**Supplementary Note: Sequence changes in an antibody Fv directed at an OmpR/PhoB-type domain from Vibrio**

The target was the OmpR/PhoB-type domain-containing protein from Vibrio.

Target sequence: MNNEIYLGDLTLDTETRNITNKQGNKIHLRPHLFAVLCLLLENPGQPVPRKDIVSVCWDNQPMPTQALTNVVYYLRNVFIRLRVSNIKIVTIPRYGYTLFIIPNTDERDRLASEKHPKASTQQLSSAHSGE

Starting antibody Fv, with heavy-chain residues written H: and light-chain residues L:, each chain numbered sequentially as shown: VH: EVQLQQSGPELVKPGASVKMSCKASGYILESSIHHWVKQKPGQGLEWIGYIFAVLGVIKYNEKFKGKATLTSDKSSSTAYMELSSLTSEDSAVYYCARGSTMDYWGQGTLVTVSA VL: DIVMTQSPATLSVTPGDRVSLSCRASQSVSKYVHWYRQKSHESPRLLIKYVSLRESGIPSRFSGSGSGSDFTLSINSVEPEDVGVYYCQNTYSDTLTFGSGTKLEIK

Folding the sequences together gives this model.
């Protein structure tokens, strides 16, 4: 389907803004949650400055830091509710956020044995875990 | 692979309008920011604006408000820019570029405005 | 609008030279500066984002530094393929602005 973004074992549907795990559990993301997640997914493993997220998603409106902090909090809880532990949004103090997707053991073995192109538009999950 | 394919060159008369396209492949168009950039022959780059379709956000450089109109169509995976009331000052190559940091660029659309 | 002033306008070098391209903002832009190279008859290509983060596929001879209002793109050993015009860009302000460019050419 031309409407799906893959985030490790999660699937994001861009028409419904639903995020679904392997078990079929589904959570609906409100527009700002979905938009911020999309921005972080542009370059997994690389920090995204707070101002870049706020200027696009909130048009530099008053109290943008508080609003972004709440969105990140809710996104983290979405990953917990979907029982996914290898996807993390890490706060970079005084800078912004980085989304990491840590391949599990099976996924790392598969990627190491496969010589296929990274950065498929349907897979934004090959992020380095920089911890 | 990520690609942006722009529509072909346009030869148009002053006062007319032109609508150019930027077809995205290898990613979902609405999930990324799409910028438009102007370059007059032999000159530098000038930012026109961007669209972020997932939020319905469109931003314009004030200089291009009323001149440029940005739209997109999810079903065809295509971003559009329309230029109105064309003058010779609008003769340029117009680029579309994806992402917060413009990491992928189309090949450009040449617009020539001549009497 | 924030004016991005690049210098020199043209830089003629010999392959192997270490070069530095300057970009100065008319006010502080923090770390919201990016660098592009445009080869003749091609679209621009992102080299460095957020002052110092090299884009994937960009050779390690390219590096960036600076903060606030003064920024530098460095090429530690110029190769013939590096010929082109280099643009810095500000994304700090609501209106994104590019520098006027530095043309790099081989003697």
């Amino acid at each position: 389907m031309n409407n799906e973004i893959y985030l490790g074992d999660l699937t994001l549907d861009t028409e419904t803004r639903n995020i679904t795990n392997k078990q079929g559990n589904k959570i609906h993301l409100r527009p700002h949650l979905f938009a911020v997640l999309c921005l972080l997914l542009e370059n997994p493993g690389q920090p995204v400055p707070r101002k870049d997220i706020v200027s696009v998603c909130w048009d530099n409106q008053p109290m943008p830091t508080q609003a972004l902090t709440n969105v990140v909090y809710y996104l983290r809880n979405v990953f917990i509710r979907l029982r996914v532990s290898n996807i993390k949004i890490v706060t970079i103090p005084r800078y912004g956020y980085t989304l990491f997707i840590i391949p599990n053991t099976d996924e790392r073995d598969r990627l190491a044995s496969e010589k296929h192109p990274k950065a498929s538009t349907q897979q934004l999950s090959s992020a380095h875990s920089g911890e | 692979e990520v690609q942006l394919q722009q529509s072909g060159p346009e030869l148009v008369k002053p006062g007319a309008s032109v609508k150019m396209s930027c077809k995205a492949s290898g990613y979902i168009l609405e999930s990324s920011i799409h910028h438009w950039v102007k370059q007059k022959p032999g000159q530098g780059l000038e930012w026109i604006g961007y669209i972020f379709a997932v939020l319905g956000v469109i931003k314009y450089n004030e200089k291009f408000k009323g001149k440029a109109t940005l739209t997109s169509d999810k079903s065809s995976s295509t971003a559009y820019m329309e230029l109105s009331s064309l003058t010779s000052e609008d003769s340029a190559v117009y680029y579309c570029a994806r992402g917060s940091t413009m990491d992928y660029w189309g090949q450009g659309t040449l617009v020539t405005v001549s009497a | 609008d924030i004016v991005m002033t690049q210098s020199p306008a043209t830089l003629s070098v010999t392959p192997g030279d270490r070069v530095s391209l300057s970009c100065r903002a008319s006010q502080s832009v923090s770390k919201y500066v990016h660098w592009y190279r445009q080869k003749s008859h091609e679209s621009p290509r992102l080299l460095i984002k957020y002052v110092s983060l090299r884009e994937s596929g960009i050779p390690s001879r390219f590096s960036g530094s600076g903060s606030g209002s003064d920024f530098t793109l460095s090429i530690n050993s110029v190769e013939p393929e590096d010929v082109g015009v280099y643009y810095c860009q500000n994304t700090y302000s609501d209106t994104l602005t590019f520098g006027s460019g530095t043309k790099l050419e081989i003697k």

The structures and the binding effects described here were all computed by structure-based prediction; none was measured.

1. The binder bearing L:Lys49Gly was predicted to stick to the target far worse than the incumbent, here the starting antibody. L:Lys49 lay in the light-chain framework and hydrogen-bonded to target Gln46. With glycine in its place, the model settled on no reliable placement, so no replacement contacts could be read. Glycine has no side chain with which to reach Gln46, and this probably contributed to the loss. The starting antibody remained the incumbent.

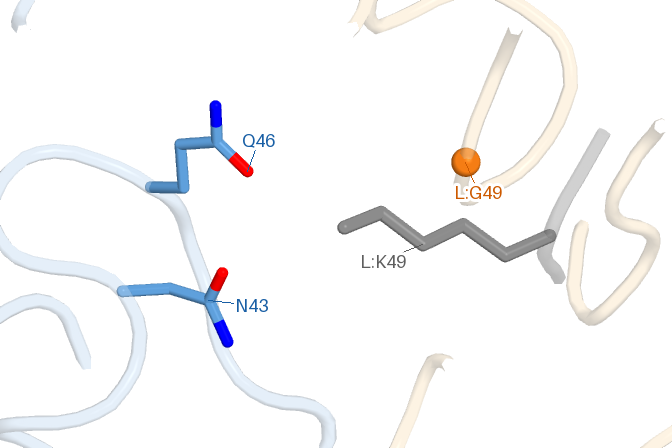
Close-up of L:Lys49Gly, with the old side chain in gray, the new one in orange and target residues Asn43 and Gln46 in blue. These views use one predicted model apiece and draw its polar contacts as dashes; the text goes by what most predictions agree on, which may be fewer bonds.

2. Relative to the incumbent, H:Lys59Leu was predicted to make the interaction with the target weaker. H:Lys59, in CDR-H2, formed a salt bridge with target Asp59. The leucine held no steady contact with the target, the modeled pose shifted, and H:Val54 lost its packing on target Ala35. The likely reason is charge: leucine is neutral and cannot pair with an aspartate. The mutation was not carried forward.

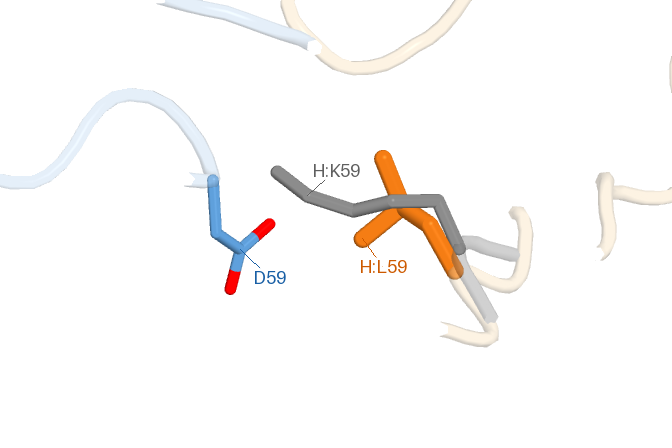
Close-up of H:Lys59Leu beside target residue Asp59.

3. H:Gly26Ser/H:Tyr27His was evaluated next, and this binder was predicted to bind far more weakly than the incumbent. Both positions lie in CDR-H1, and in the incumbent both made only slight contact with target Thr121. The double mutant gave no dependable pose, leaving its new contacts unknown. So little contact was at stake beforehand that the interface does not explain the size of the drop, and the two mutations were not separated. The incumbent stayed unchanged.

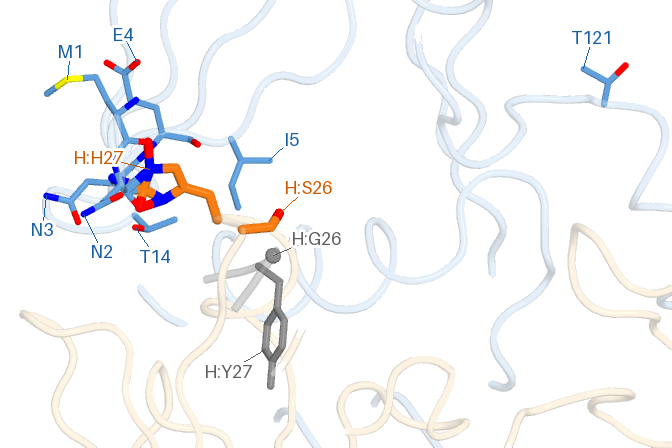
Close-up of H:Gly26Ser/H:Tyr27His, with target residues including Asn3, Glu4, Thr14 and Thr121.

4. The verdict on H:Gly26Ser/L:Asp94Leu was greatly reduced predicted binding. H:Gly26, in CDR-H1, had only grazed target Thr121, whereas L:Asp94, in CDR-L3, hydrogen-bonded to target Asn60. Again the model could not place the variant with confidence. Leucine has a nonpolar side chain that cannot hydrogen-bond to Asn60, which may have contributed. However, H:Gly26Ser was also present in the previous failed design, and neither mutation was tested alone, so the blame cannot be divided. Neither was kept.

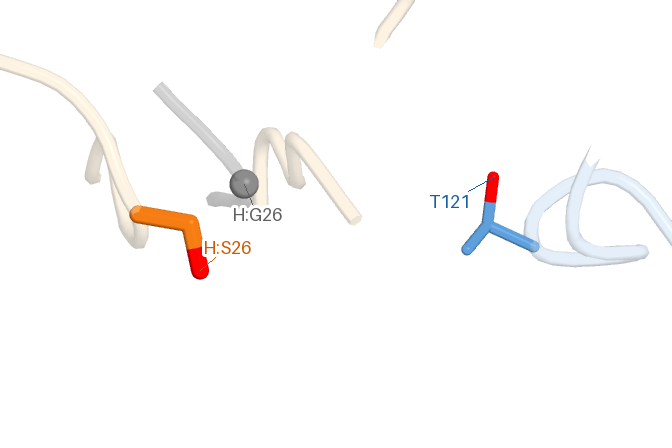
Close-up of H:Gly26Ser near target residue Thr121.

5. The modeled complex suggested that L:Tyr32Phe, versus the incumbent, tightened binding to the target. In CDR-L1, L:Tyr32 packed on target Pro49 and Lys51. The phenylalanine kept both contacts and added packing on target Asp52. The change removed only a hydroxyl group, for which no hydrogen bond to the target had been seen, so a less polar ring probably suited this packing role at no visible cost. L:Tyr32Phe was carried forward into the new incumbent.

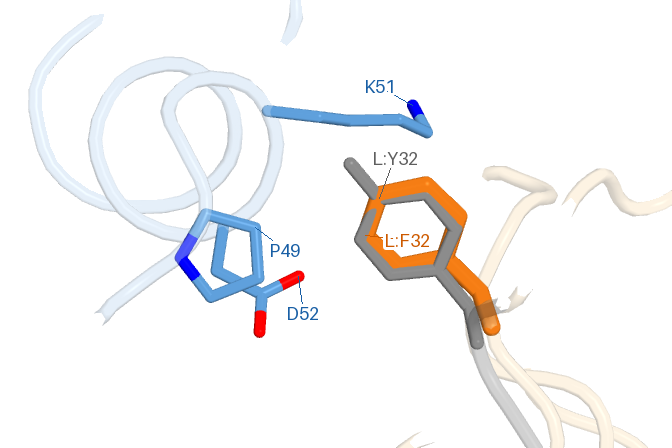
Close-up of L:Tyr32Phe against target residues Pro49, Lys51 and Asp52.

6. The H:Ser100Leu variant was predicted to bind the target much better, probably. H:Ser100, in CDR-H3, had hydrogen-bonded to target Glu42 through its backbone and through a further hydrogen bond. Leucine kept the backbone hydrogen bond, gave up the other, and packed on target Leu39 and Asp52. The larger hydrophobic side chain, resting partly on a leucine, plausibly more than repaid the lost polar contact. H:Ser100Leu joined L:Tyr32Phe in the incumbent.

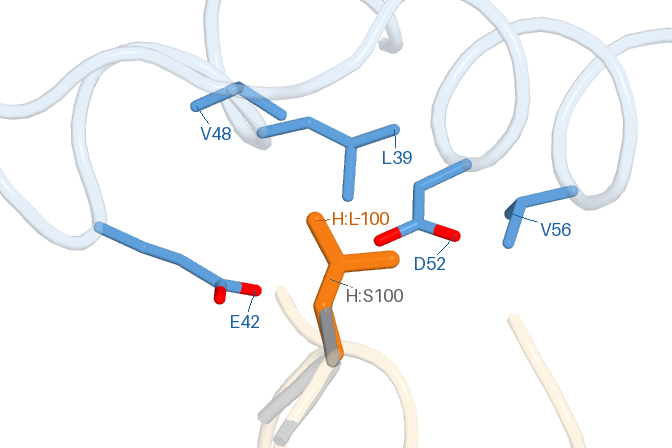
Close-up of H:Ser100Leu with target residues Leu39, Glu42, Val48, Asp52 and Val56.

7. The binder bearing L:Lys31Asn was predicted to stick to the target about as well as the incumbent. L:Lys31, in CDR-L1, had no lasting contact with the target, and the asparagine only skimmed target Tyr95. The mutation removed a positive charge, but one that had no evident partner, which is consistent with the flat result. L:Lys31 was retained.

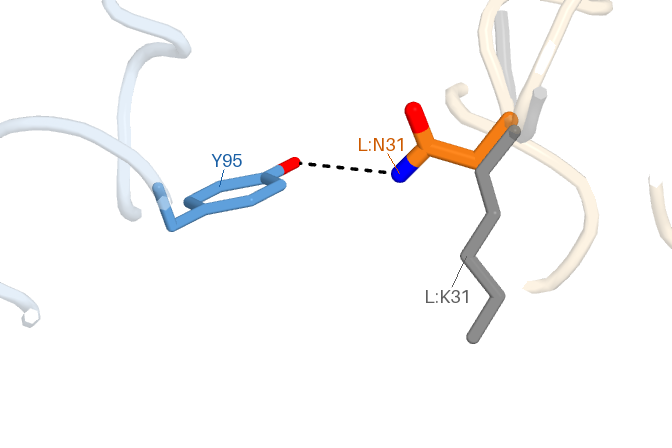
Close-up of L:Lys31Asn near target residue Tyr95.

8. Relative to the incumbent, H:Tyr50Glu was predicted to make the interaction with the target weaker. H:Tyr50, in CDR-H2, lightly touched target Ser55 and Val56; the glutamate touched only Val56. Elsewhere, H:Lys59 gained a hydrogen bond to the backbone of target Ser55, while H:Glu30 lost its hydrogen bond to target Thr14. A charged side chain is a poor match for a valine, which may explain part of the loss. H:Tyr50 stayed in place.

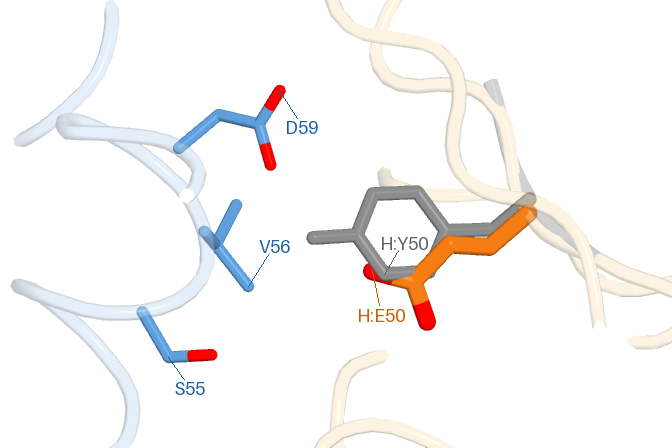
Close-up of H:Tyr50Glu with target residues Ser55, Val56 and Asp59.

9. H:Ser31Val was evaluated, and this binder was predicted to bind about as strongly as the incumbent. In CDR-H1, H:Ser31 packed on target Cys38; valine kept that contact and added target Thr14. The surroundings also changed: H:Ser32 gained a hydrogen bond to target Glu42, while H:Leu100 lost its backbone hydrogen bond to the same residue. The extra packing of the larger side chain may have been offset by that loss. The serine was retained.

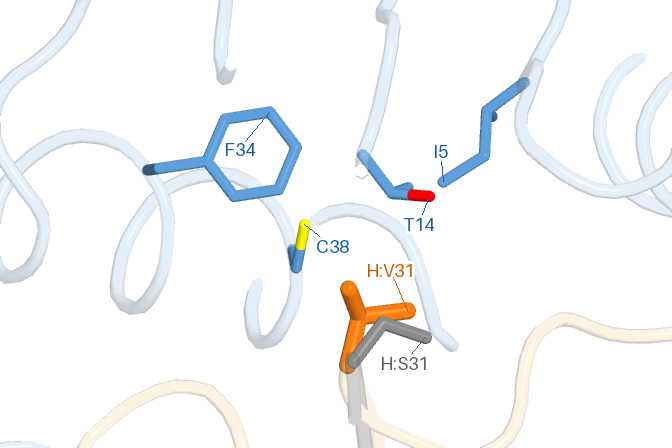
Close-up of H:Ser31Val with target residues Ile5, Thr14, Phe34 and Cys38.

10. The verdict on H:Ile28Val/H:Ile33Leu was improved predicted binding. Both positions are in CDR-H1. H:Ile28 packed on target Asn2, Asn3, Ile5 and Thr14, and valine preserved all four contacts. H:Ile33 packed on target Leu39 and Val56, whereas leucine kept only Val56. Both changes exchanged one hydrophobic side chain for another, but the contacts show no gain that would account for the improvement, and the mutations were not tested separately. Both entered the incumbent, alongside L:Tyr32Phe and H:Ser100Leu.

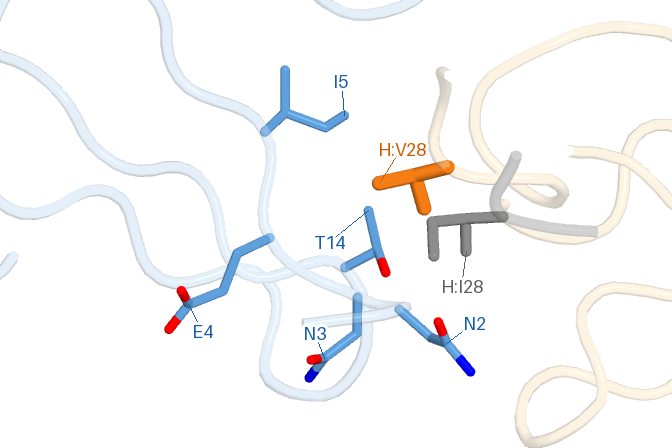
Close-up of H:Ile28Val with target residues Asn2, Asn3, Glu4, Ile5 and Thr14.

11. The modeled complex suggested that H:Phe52Ile/H:Leu100Ile, versus the incumbent, greatly loosened binding to the target. H:Phe52, in CDR-H2, packed on target Ala35, Leu39 and Val56; H:Leu100, in CDR-H3, packed on target Leu39 and Asp52. No trustworthy pose emerged for the double mutant. Isoleucine is smaller than phenylalanine and lacks its aromatic ring, so lost bulk at position 52 may have mattered, but the pair leaves each mutation's share unknown. Both original residues were kept.

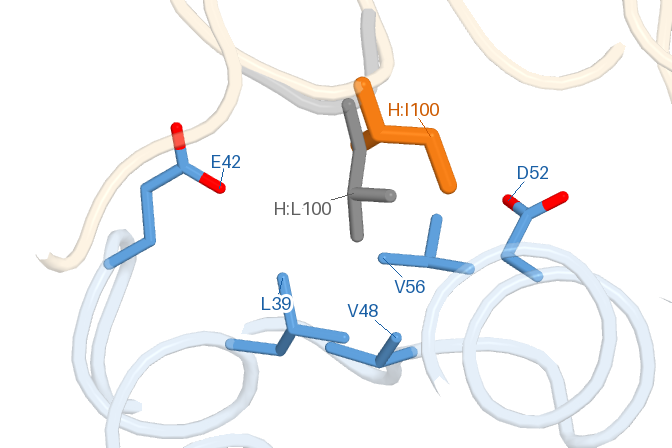
Close-up of H:Leu100Ile, with the variant laid onto the earlier design's pose and target residues Leu39, Glu42, Val48, Asp52 and Val56 shown.

12. The H:Asp103Ile variant was predicted to bind the target about equally, probably. H:Asp103, in CDR-H3, sat close to target Glu42, a residue of the same negative charge. Isoleucine removed that unfavorable pairing but only brushed target Asn43, and H:Leu100 lost its packing on target Leu39. Relief from like-charge repulsion may have been cancelled by the lost hydrophobic contact. The aspartate remained.

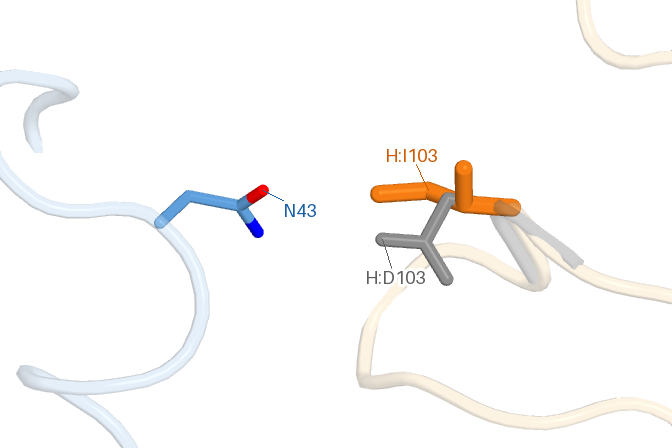
Close-up of H:Asp103Ile near target residue Asn43.

13. The binder bearing L:Lys49Tyr was predicted to stick to the target about as well as the incumbent. The framework lysine's hydrogen bond to target Gln46 gave way to packing of the tyrosine on that same residue. In addition, H:Asp103 gained a hydrogen bond to target Asn43, and H:Glu30 lost its packing on target Thr14. Unlike the glycine tried earlier, tyrosine has a side chain large enough to maintain contact with Gln46, which probably explains the milder outcome. The lysine was kept.

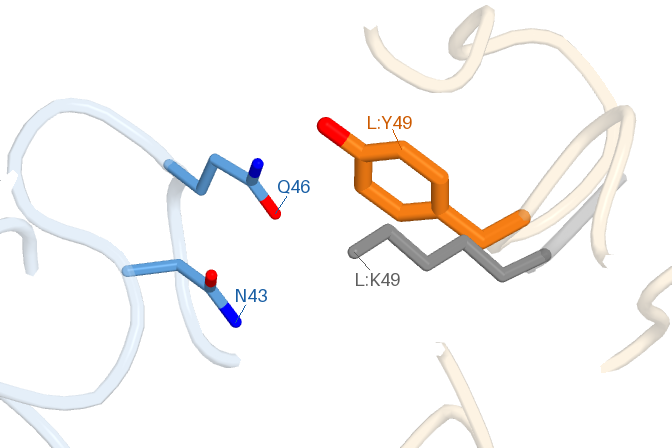
Close-up of L:Lys49Tyr with target residues Asn43 and Gln46.

14. Relative to the incumbent, H:Ser32Lys/H:Tyr50His was predicted to make the interaction with the target neither clearly stronger nor clearly weaker. In CDR-H1, H:Ser32 just touched target Glu42, and so did the lysine. In CDR-H2, H:Tyr50 had lightly touched target Ser55 and Val56, while histidine made no steady contact. H:Leu100 also lost its packing on target Asp52. Lysine's positive charge could in principle suit Glu42, but no salt bridge appeared. With two mutations together, opposing effects cannot be excluded. Neither was adopted.

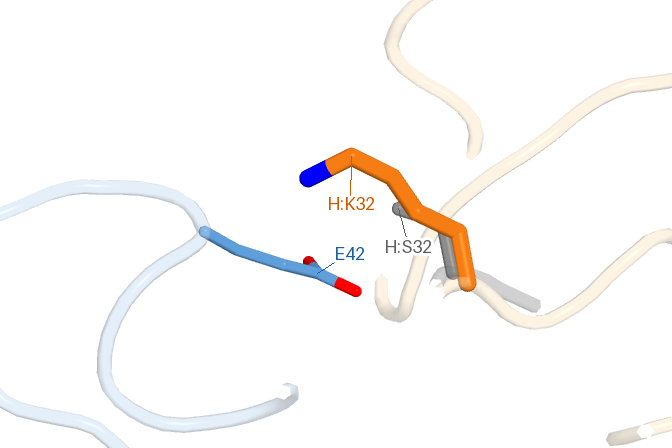
Close-up of H:Ser32Lys near target residue Glu42.

15. L:Lys31Asp was evaluated, and this binder was predicted to bind about as strongly as the incumbent. The CDR-L1 lysine now grazed target Tyr95, and the aspartate had no steady contact. Even reversing the charge here made little predicted difference, as expected of a side chain with so small a role at the interface. The lysine was retained.

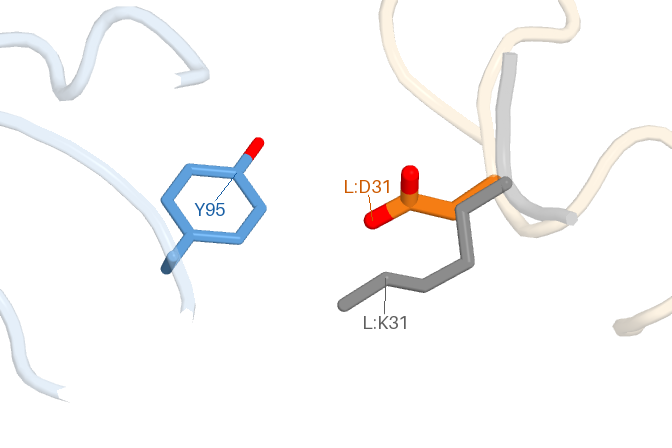
Close-up of L:Lys31Asp near target residue Tyr95.

The best design overall was therefore the one carrying L:Tyr32Phe, H:Ser100Leu and H:Ile28Val/H:Ile33Leu, predicted to bind far better than the starting antibody.

Final sequence: VH: EVQLQQSGPELVKPGASVKMSCKASGYVLESSLHHWVKQKPGQGLEWIGYIFAVLGVIKYNEKFKGKATLTSDKSSSTAYMELSSLTSEDSAVYYCARGLTMDYWGQGTLVTVSA VL: DIVMTQSPATLSVTPGDRVSLSCRASQSVSKFVHWYRQKSHESPRLLIKYVSLRESGIPSRFSGSGSGSDFTLSINSVEPEDVGVYYCQNTYSDTLTFGSGTKLEIK

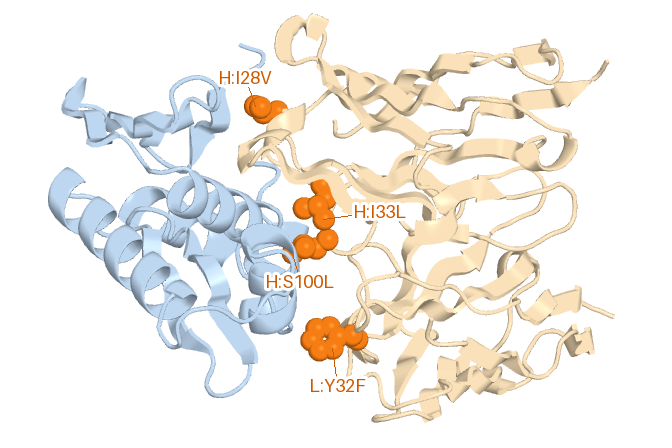
The whole final complex, with the target in pale blue, the binder in pale orange and the side chains that differ from the start as orange spheres.

Taken together, the predictions favored a binder that places hydrophobic side chains on the target's nonpolar patches and keeps a few well-matched polar contacts around them. At H:100, leucine was preferred to serine, packing on target Leu39 and Asp52. At L:32, a phenylalanine ring was preferred to tyrosine against target Pro49, Lys51 and Asp52. Valine at H:28 and leucine at H:33 were favored as a pair, without showing which mattered. H:Phe52 bridged target Ala35, Leu39 and Val56, and the predictions advised against replacing it with isoleucine together with H:Leu100.

Among the polar positions, H:59 called for a positive charge facing target Asp59. L:49 needed a side chain that reaches target Gln46: lysine and tyrosine were about equal, and glycine was strongly disfavored. L:Asp94 hydrogen-bonded to target Asn60 and is best left alone, although its replacement was tested only alongside H:Gly26Ser. That serine was present in two strongly disfavored designs, so H:Gly26 is also best kept, with the same doubt. At H:50, glutamate was disfavored. By contrast, L:31 tolerated lysine, asparagine or aspartate, H:31 serine or valine, and H:103 aspartate or isoleucine, so these positions appeared to offer little to gain from the substitutions tried.